# Mutations at the interface of a minibinder and shikimate kinase

The target was shikimate kinase from a member of the Planctomycetota.

Target sequence: MPTLPLRRHIILMGLRASGKSTLGAETALLLGVPFVDLDDRTRAILGDPTVAKAFERVGEPGFRAAESTALAEALAQPPQVIALGGGTPTAPRAADALAAARRESRALLVFLDLPLELLAERLAAHQGDRPSLTGRGVVEEIEDVARMRRPLYAALAELRFFEPLRATALVSIITSQVGSDSSSTRG

Starting binder sequence: MKKKKLTKEERKEIREYLAFLQEFMEQIEKLFQQTNDPEDKEDFKRIYKSYLKQYKKQAKLLQ

Modelled complex:
């Protein structure tokens, strides 16, 4: 049984393969709250079977509009665990909503800031084979995405983790912050 | 952070961040002592070390 009611949404951010959804689902289970994968919620709003199909049908602007709706709906619920899409913080409306939720102490923003080498290994393992003719696709692509996105995640985050952690450790950290301390954050 | 002279406001922001890092490390140390799960102990050690590294990096900016 969870011992204390969750006071803030727990929002997980990170690059592809950072483990946001797995850690998020396990954390939500331990906390006794729902888990929301924002890409799944956005896809459901749009009525498409996959994110790729949604993008194809409505384009990026259409997807980001639905994503902002999905985020607003998720934030309006009682506190839960929310895993963002990899691109969610790049959209101005979503970024503003996240910043407001952080500022108002309605959400705790967590950046899973894992080493790029680990992310590249995870992505390569899921593909089965590395590209033999190009020889550099996964590592170079993730470096480009990281250069663009890491500063955005870092600006929003209250907690950053530079190595993987288990959901039990994350829960311990979250629940210890529910106590009486309110004065010691950087921002 | 460049090796330029920091403004008053920039120095204040760094000091506030150092205070946050220190308080978080104290929280992690307490959690380390409280848990009986050896895998959680190992996670807390790694977290503490990564935050100590960040603390030292930021503290150098004030020198």

Every structure described here was predicted, and each verdict on binding was computed from those structures; nothing was measured.

## The binder's helices against Arg166, Ala169 and Ile173

The first design changed two residues of binder helix 2 in the starting sequence, which served as the reference: E39W/F44V. The predicted outcome for binding was a large decline, and the reference stayed as it was. Glu39 had formed a salt bridge with the target's Arg166, and Phe44 had rested on the target's Ala169 and Ile173. With both mutations, the binder could no longer be placed reliably, so no new contacts can be described. Val is much smaller than Phe and may have filled the space beside Ala169 and Ile173 poorly. The two changes were not separated.

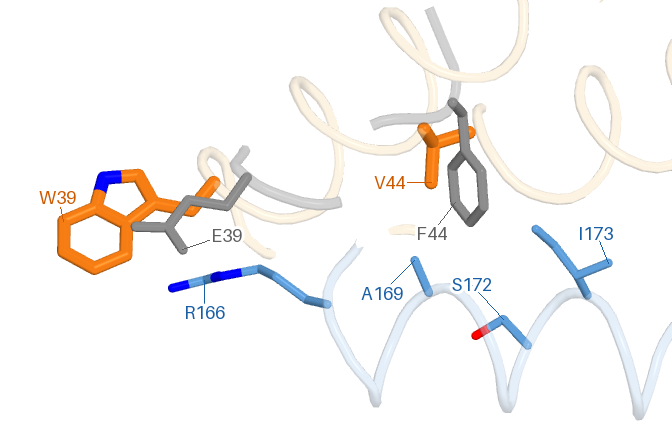
Close-up of F44V/E39W near the target's Arg166, Ala169, Ser172 and Ile173, with the old side chains in gray, the new ones in orange and the target's residues in blue. These views use one predicted model apiece and draw its polar contacts as dashes; the text counts only contacts that most of the models share.

Q27Y/L31S, both in helix 1, seemed to diminish predicted affinity severely, and the reference was kept. Gln27 had hydrogen-bonded through its side chain to the target's Ser176 and Gln177 and to the backbone of Ile173. Leu31, one turn further along, had covered Ser172 and Ile173 of the target. The model gave no trustworthy arrangement for the double mutant. Ser is small and polar, so L31S probably removed nonpolar contact with Ile173, although the share of Q27Y in the result is unknown.

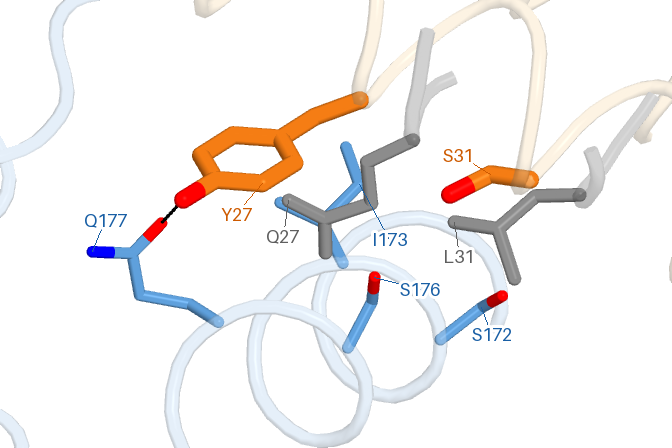
Close-up of Q27Y/L31S near the target's Ser172, Ile173, Ser176 and Gln177.

With E23K/L31Q/E39D made in the reference, the binder was predicted to bind the target far worse, and the mutations were dropped. Glu23, in helix 1, had no lasting contact with the target. Leu31 had its nonpolar contact with Ile173, and Glu39 its salt bridge with Arg166, a charge that Asp would retain on a shorter side chain. Again the prediction did not settle on a dependable complex. Gln is close to Leu in size but polar, which may have suited the surface around Ile173 badly. The three effects cannot be told apart.

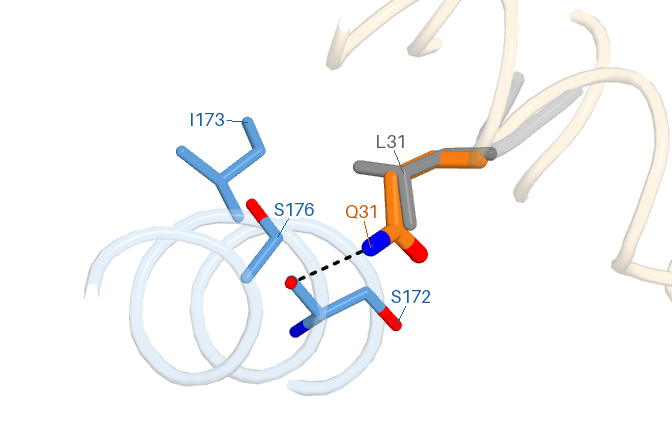
Close-up of L31Q near the target's Ser172, Ile173 and Ser176.

The E13R/F44Y variant was tested next, and it seemed to bind the target much less strongly than the reference, which was therefore retained. This too is a prediction. Glu13, in helix 1, had made no lasting contact with the target, whereas Phe44 in helix 2 sat against Ala169 and Ile173. The variant's position on the target was too uncertain to interpret. Tyr keeps the aromatic ring of Phe but adds a polar hydroxyl, which may have been unwelcome beside these nonpolar residues. A contribution from E13R cannot be excluded.

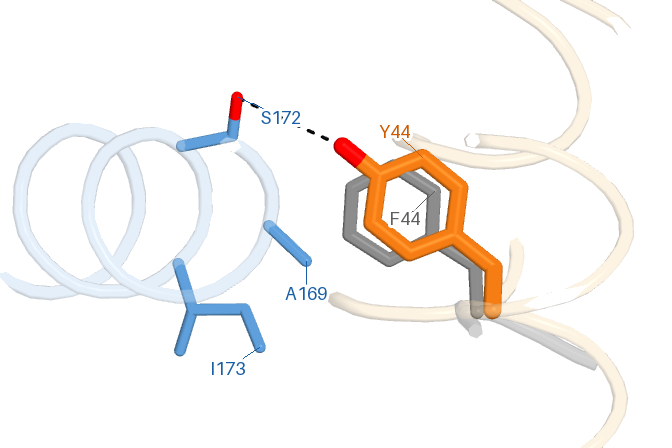
Close-up of F44Y near the target's Ala169, Ser172 and Ile173.

## Asp43 and the aromatic residues of helix 1

Two further mutations were made to the reference, one in each helix: Y17W/D43R. The predicted outcome for binding was another large decline, and neither was carried forward. Tyr17, in helix 1, had no lasting contact with the target. Asp43, in helix 2, had touched the target's Leu165 and Ala169, and its side chain had hydrogen-bonded to the backbone of Arg166. No credible placement was obtained for the variant. D43R exchanged a negative charge for a positive one close to Arg166, so repulsion between like charges is a plausible cause, though Y17W was present as well.

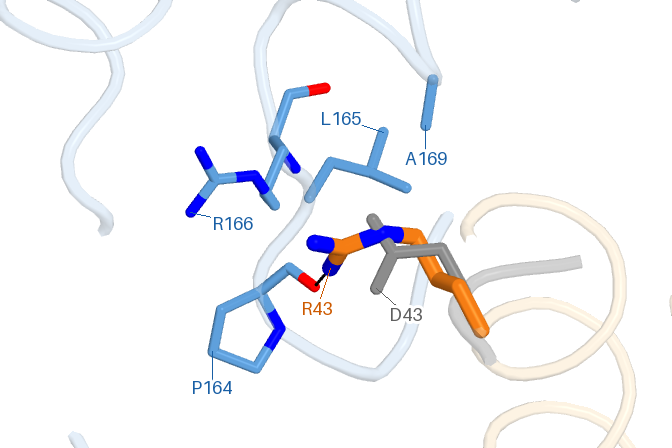
Close-up of D43R near the target's Pro164, Leu165, Arg166 and Ala169.

F20L/F24Q, both in helix 1, seemed to enhance predicted affinity, and this design became the new reference. Phe20 had rested on the target's Thr185, and Phe24 had covered Leu159, Phe161 and Ile173. Afterwards Leu20 had no lasting contact, and Gln24 made only slight contact with Glu158 and Leu159. The listed contacts therefore shrank while the prediction improved, and they do not explain the gain. Nor can the gain be assigned to one of the two mutations.

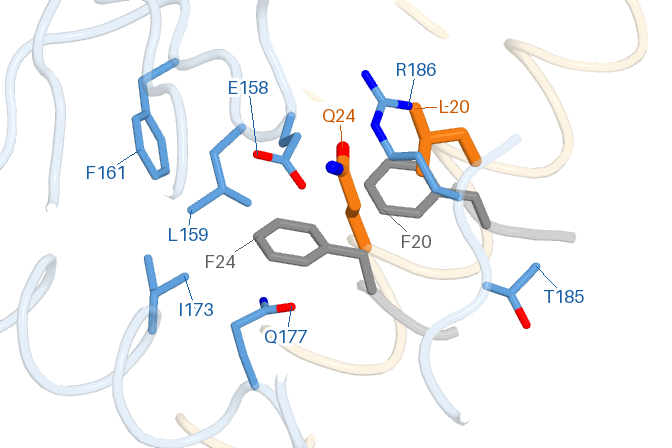
Close-up of F24Q/F20L near the target's Glu158, Leu159, Phe161, Ile173, Gln177, Thr185 and Arg186.

## The edge formed by Arg160, Phe161 and Phe162

With Y17F/I28M/S50P added to the new reference, the binder was predicted to bind the target far worse, and the reference did not change. Tyr17 in helix 1 had lightly touched the target's Arg160 and Phe162, Ile28 in the same helix had met Ile173, and Ser50 in helix 2 had brushed Phe162 and Glu163. The prediction offered no reliable view of the mutated interface. Pro disrupts helices, so S50P may have disturbed helix 2 itself; the other two mutations were not tested apart from it.

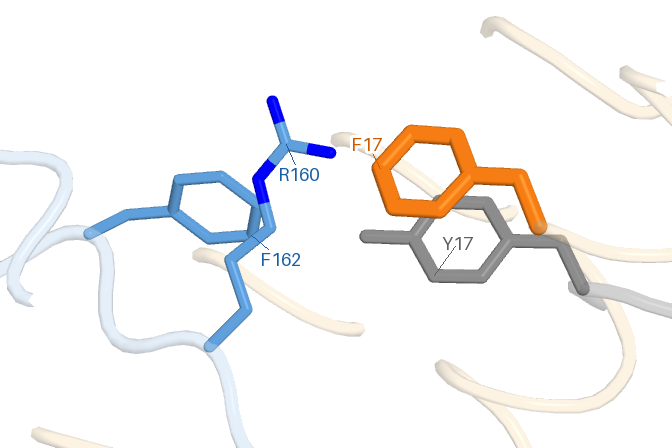
Close-up of Y17F near the target's Arg160 and Phe162.

The E39W/I47W variant, with both changes in helix 2, seemed to bind the target much less strongly than the reference in the computed comparison, and it was set aside. Glu39 had held Arg166 of the target by a salt bridge and by a hydrogen bond from its own backbone. Ile47 had lain against Phe161 and Leu165. The variant could not be positioned with any assurance. Trp is far bulkier than Ile, and the space near Phe161 and Leu165 may not have admitted it. E39W may have contributed too.

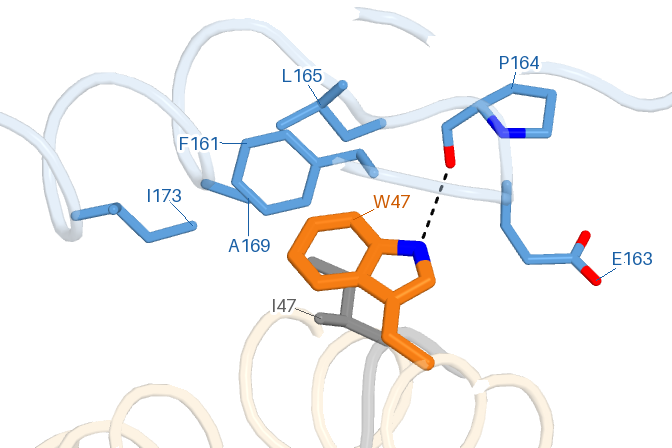
Close-up of I47W near the target's Phe161, Glu163, Pro164, Leu165, Ala169 and Ile173.

Two mutations were then made in helix 1 of the reference: Y17E/L20A. The predicted outcome for binding was essentially no change, and the reference was kept. Glu17 replaced Tyr17's light contact with Arg160 and Phe162 by a salt bridge to Arg160. Position 20 had no lasting contact either before or after, while the unchanged Leu21 of the binder gained contact with Phe162. The attraction between Glu and Arg may have made up for the loss of the Tyr side chain.

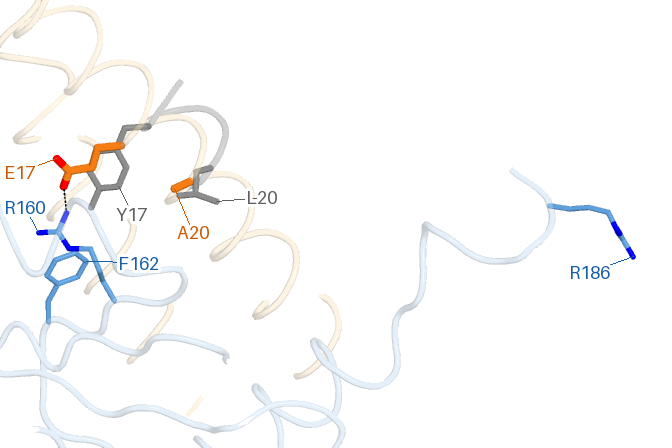
Close-up of Y17E/L20A near the target's Arg160, Phe162 and Arg186.

## Helix 2 between Arg166 and Phe161

D43E/I47M seemed to diminish predicted affinity severely, and the reference was unchanged. In that reference, Asp43 touched the target's Arg166 and Ala169, formed a salt bridge with Arg166 and hydrogen-bonded through its side chain to the backbone of the same residue. Ile47 rested on Phe161 and Leu165. The model did not yield a dependable complex after the change. Glu keeps the negative charge of Asp, so loss of charge cannot be the reason. Both new side chains are longer than the old ones, and the extra length may have been hard to accommodate.

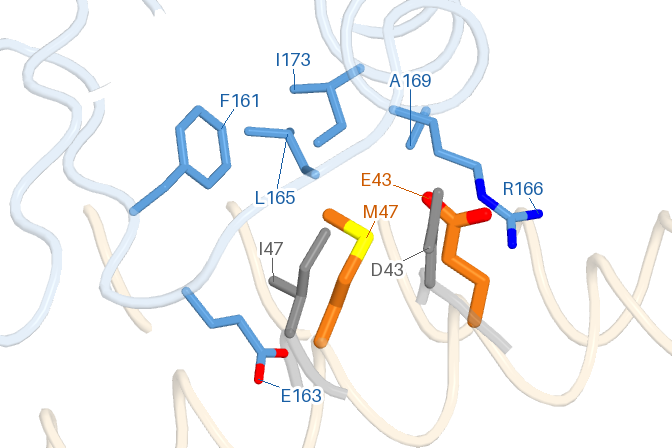
Close-up of I47M/D43E near the target's Phe161, Glu163, Leu165, Arg166, Ala169 and Ile173.

With E39K/I47V made at two positions of helix 2, the binder was predicted to bind the target better, and the design became the reference. Lys39 still lay against the target's Arg166, but the salt bridge and the backbone hydrogen bond of Glu39 were gone. Val47 kept the contact with Phe161 and gave up the one with Leu165. Gln27 in helix 1 gained contact with Ser176. Placing Lys beside Arg would not be expected to help through charge, so the contacts leave the improvement largely unexplained, and the two mutations share it.

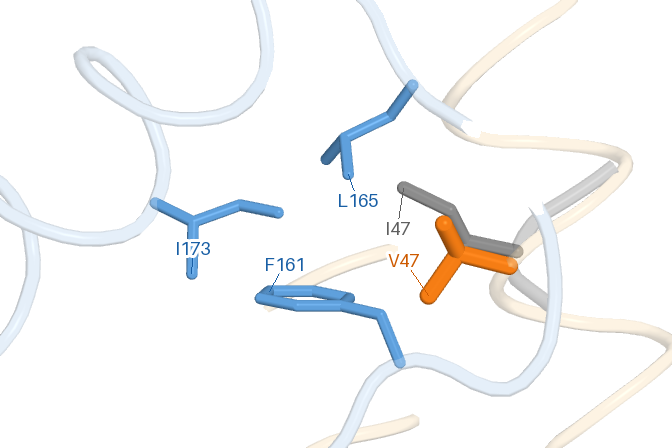
Close-up of I47V near the target's Phe161, Leu165 and Ile173.

## Phe44 and its neighbors in helix 2

The F44W/V47L variant was built on this reference, and it seemed to bind the target much less strongly, again by prediction; the reference stood. Trp44 kept the contacts of Phe44 with the target's Ala169, Ser172 and Ile173, but Leu47 only grazed Phe161 and Ile173. Binder residues Ser50 and Tyr51 gained contact with Glu163 and Phe161, respectively. Gln24 lost its hydrogen bond to the backbone of Glu158, Lys39 its contact with Arg166, and Asp40 its hydrogen bond to Thr168. Two larger side chains side by side in helix 2 may have shifted it from its earlier position.

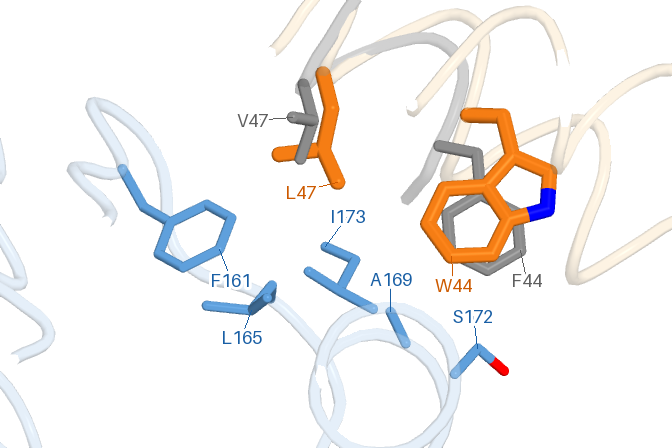
Close-up of F44W/V47L near the target's Phe161, Leu165, Ala169, Ser172 and Ile173.

Two mutations were made to the reference, one in each helix: E9Y/F44Y. The predicted outcome for binding was a decline, plain but not among the largest, and the reference was retained. Position 9 in helix 1 had no lasting contact with the target before or after. Tyr44 kept Ala169 and Ile173 but lost Ser172, and Asp40 of the binder no longer rested on Thr168. The added hydroxyl of Tyr may again have fitted poorly at a largely nonpolar site.

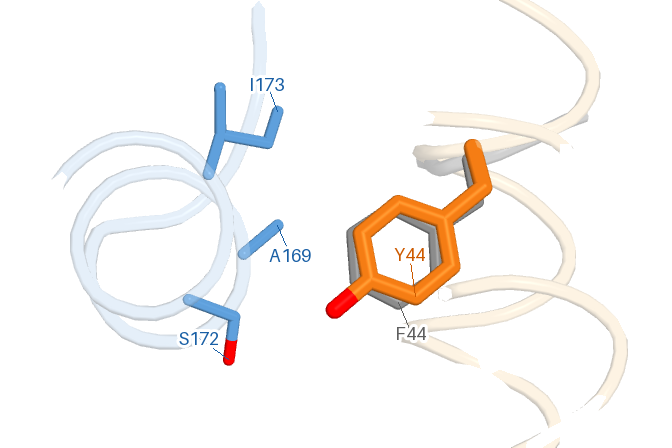
Close-up of F44Y near the target's Ala169, Ser172 and Ile173.

E13D/S50Y seemed to diminish predicted affinity severely, and neither mutation was kept. Glu13 in helix 1 had no lasting contact with the target, while Ser50 in helix 2 lay against Phe162. The predicted placement was too doubtful for new contacts to be read. Tyr is much larger than Ser and may have been too big for the space beside Phe162, although the pair was not separated.

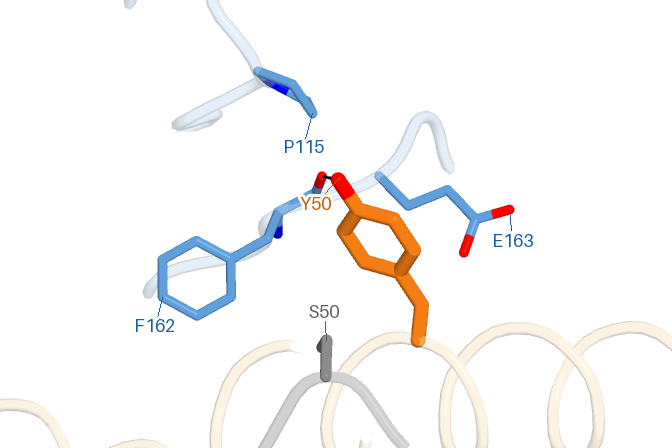
Close-up of S50Y near the target's Pro115, Phe162 and Glu163.

## Asp43, Gln27 and the two ends of the contact surface

With Y17I/K39E/D43I made in the reference, the binder was predicted to bind the target worse, and the reference was kept. Glu39 regained the salt bridge with the target's Arg166, yet this did not rescue the design. Ile43 still touched Leu165 and Arg166 but lost Ala169, together with the hydrogen bond and salt bridge of Asp43. Ile17 lost the light contact of Tyr17 with Arg160 and Phe162. Elsewhere in the binder, Gln27, Phe44 and Arg46 lost contact with Ser176, Ser172 and Glu163, respectively. Ile is bulkier than Asp and may have sat less well near Ala169, but the decline belongs to all three mutations together.

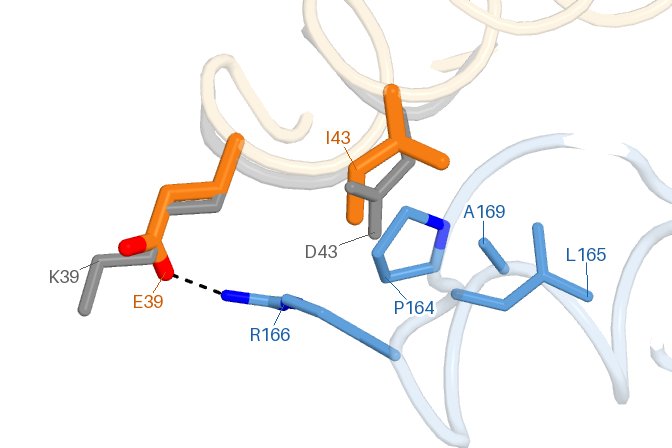
Close-up of D43I/K39E near the target's Pro164, Leu165, Arg166 and Ala169.

The E9K/Q27L/D43V variant seemed to bind the target about as strongly as the reference, according to the prediction, and the reference was not replaced. Leu27 in helix 1 kept contact with the target's Ser176 but lost all the hydrogen bonds of Gln27. Val43 in helix 2 still touched Leu165, Arg166 and Ala169 without the hydrogen bond or salt bridge of Asp43. Position 9 remained without lasting contact. Gln24 lost its hydrogen bond to the backbone of Glu158, and Phe44 its contact with Ser172. Nonpolar contact from Leu and Val may have offset the polar contacts that were lost.

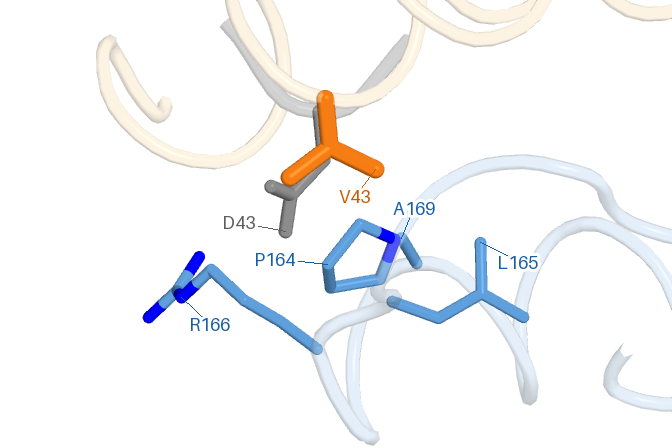
Close-up of D43V near the target's Pro164, Leu165, Arg166 and Ala169.

Three mutations were made to the reference, the first in helix 1 and the others in helix 2: Q27I/Y51S/Q54E. The predicted outcome for binding was an improvement, and the design was carried forward. Ile27 gave up the hydrogen bonds of Gln27 and rested on the target's Ile173 and Gln177. Ser51 lost the hydrogen bond of Tyr51 to the backbone of Arg160 and kept only slight contact there and with Phe162, while Glu54 stayed against Phe162 as Gln54 had. Tyr17 gained contact and a hydrogen bond with Arg160, and Leu20 met Glu158, though Gln24 lost its hydrogen bond to the backbone of Glu158. A nonpolar Ile beside Ile173 is a reasonable partial explanation, but the three mutations were not separated.

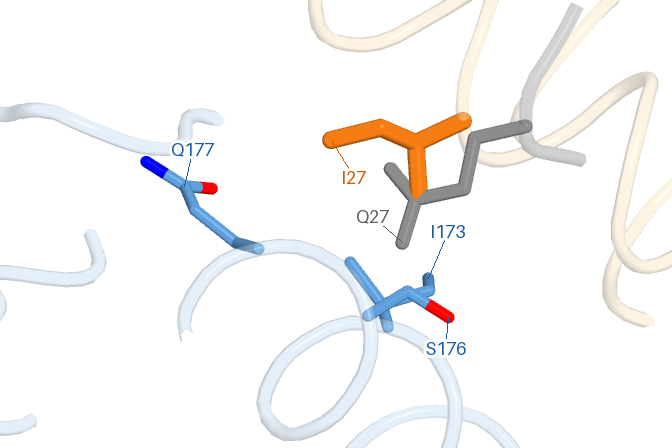
Close-up of Q27I near the target's Ile173, Ser176 and Gln177.

## The final design

That last design was the best of the series and was predicted to bind far better than the starting one. It carried F20L/F24Q/Q27I/E39K/I47V/Y51S/Q54E.

Final binder sequence: MKKKKLTKEERKEIREYLALLQEQMEIIEKLFQQTNDPKDKEDFKRVYKSSLKEYKKQAKLLQ

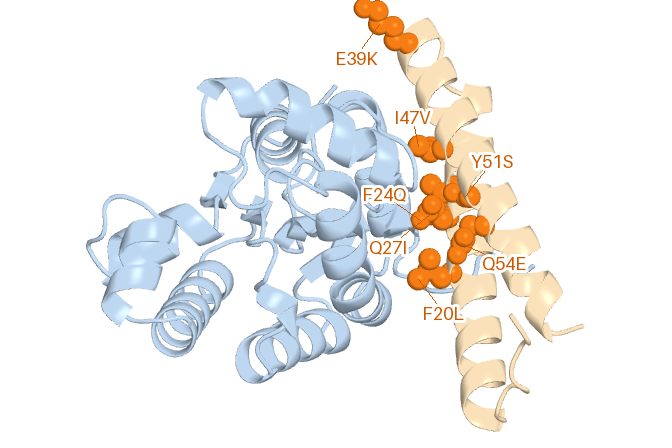
The whole final complex, with the target in pale blue, the binder in pale orange and the side chains that differ from the start shown as orange spheres.

## What this target wants from a binder

The predictions favored a nonpolar center facing the target's Ala169, Ser172 and Ile173. Phe44 was the best residue found at its position, since designs with Val, Tyr or Trp there all declined. Leu31 likewise outdid Ser and Gln. Ile28 also met Ile173 in the final design, and position 27 accepted Gln, Leu or Ile, with Ile in the best design. Because every mutation had partners, these preferences are likely rather than proven, even within the predictions.

Near Arg166, the predictions favored a compact residue at position 43. Asp supplied a salt bridge and a hydrogen bond and was kept throughout. Val accompanied an unchanged result, whereas designs with Ile, Glu or Arg fell. Asp40, never mutated, also paired with Arg166. An acid at position 39 was not essential, as Lys was present in the better designs.

Along Arg160, Phe161 and Phe162, small or moderate side chains did best. Val47 suited Phe161, while Leu, Met and Trp appeared only in designs that declined sharply. Ser50 was preferable to Pro or Tyr. Position 17 could offer Arg160 either a hydrogen bond from Tyr or a salt bridge from Glu.

The predictions therefore advise against polar groups at positions 31 and 44, a positive charge at position 43, large residues at positions 47 and 50, and Pro within helix 2. They also caution against counting contacts alone, since replacing Phe20 and Phe24 reduced contact and still accompanied a gain.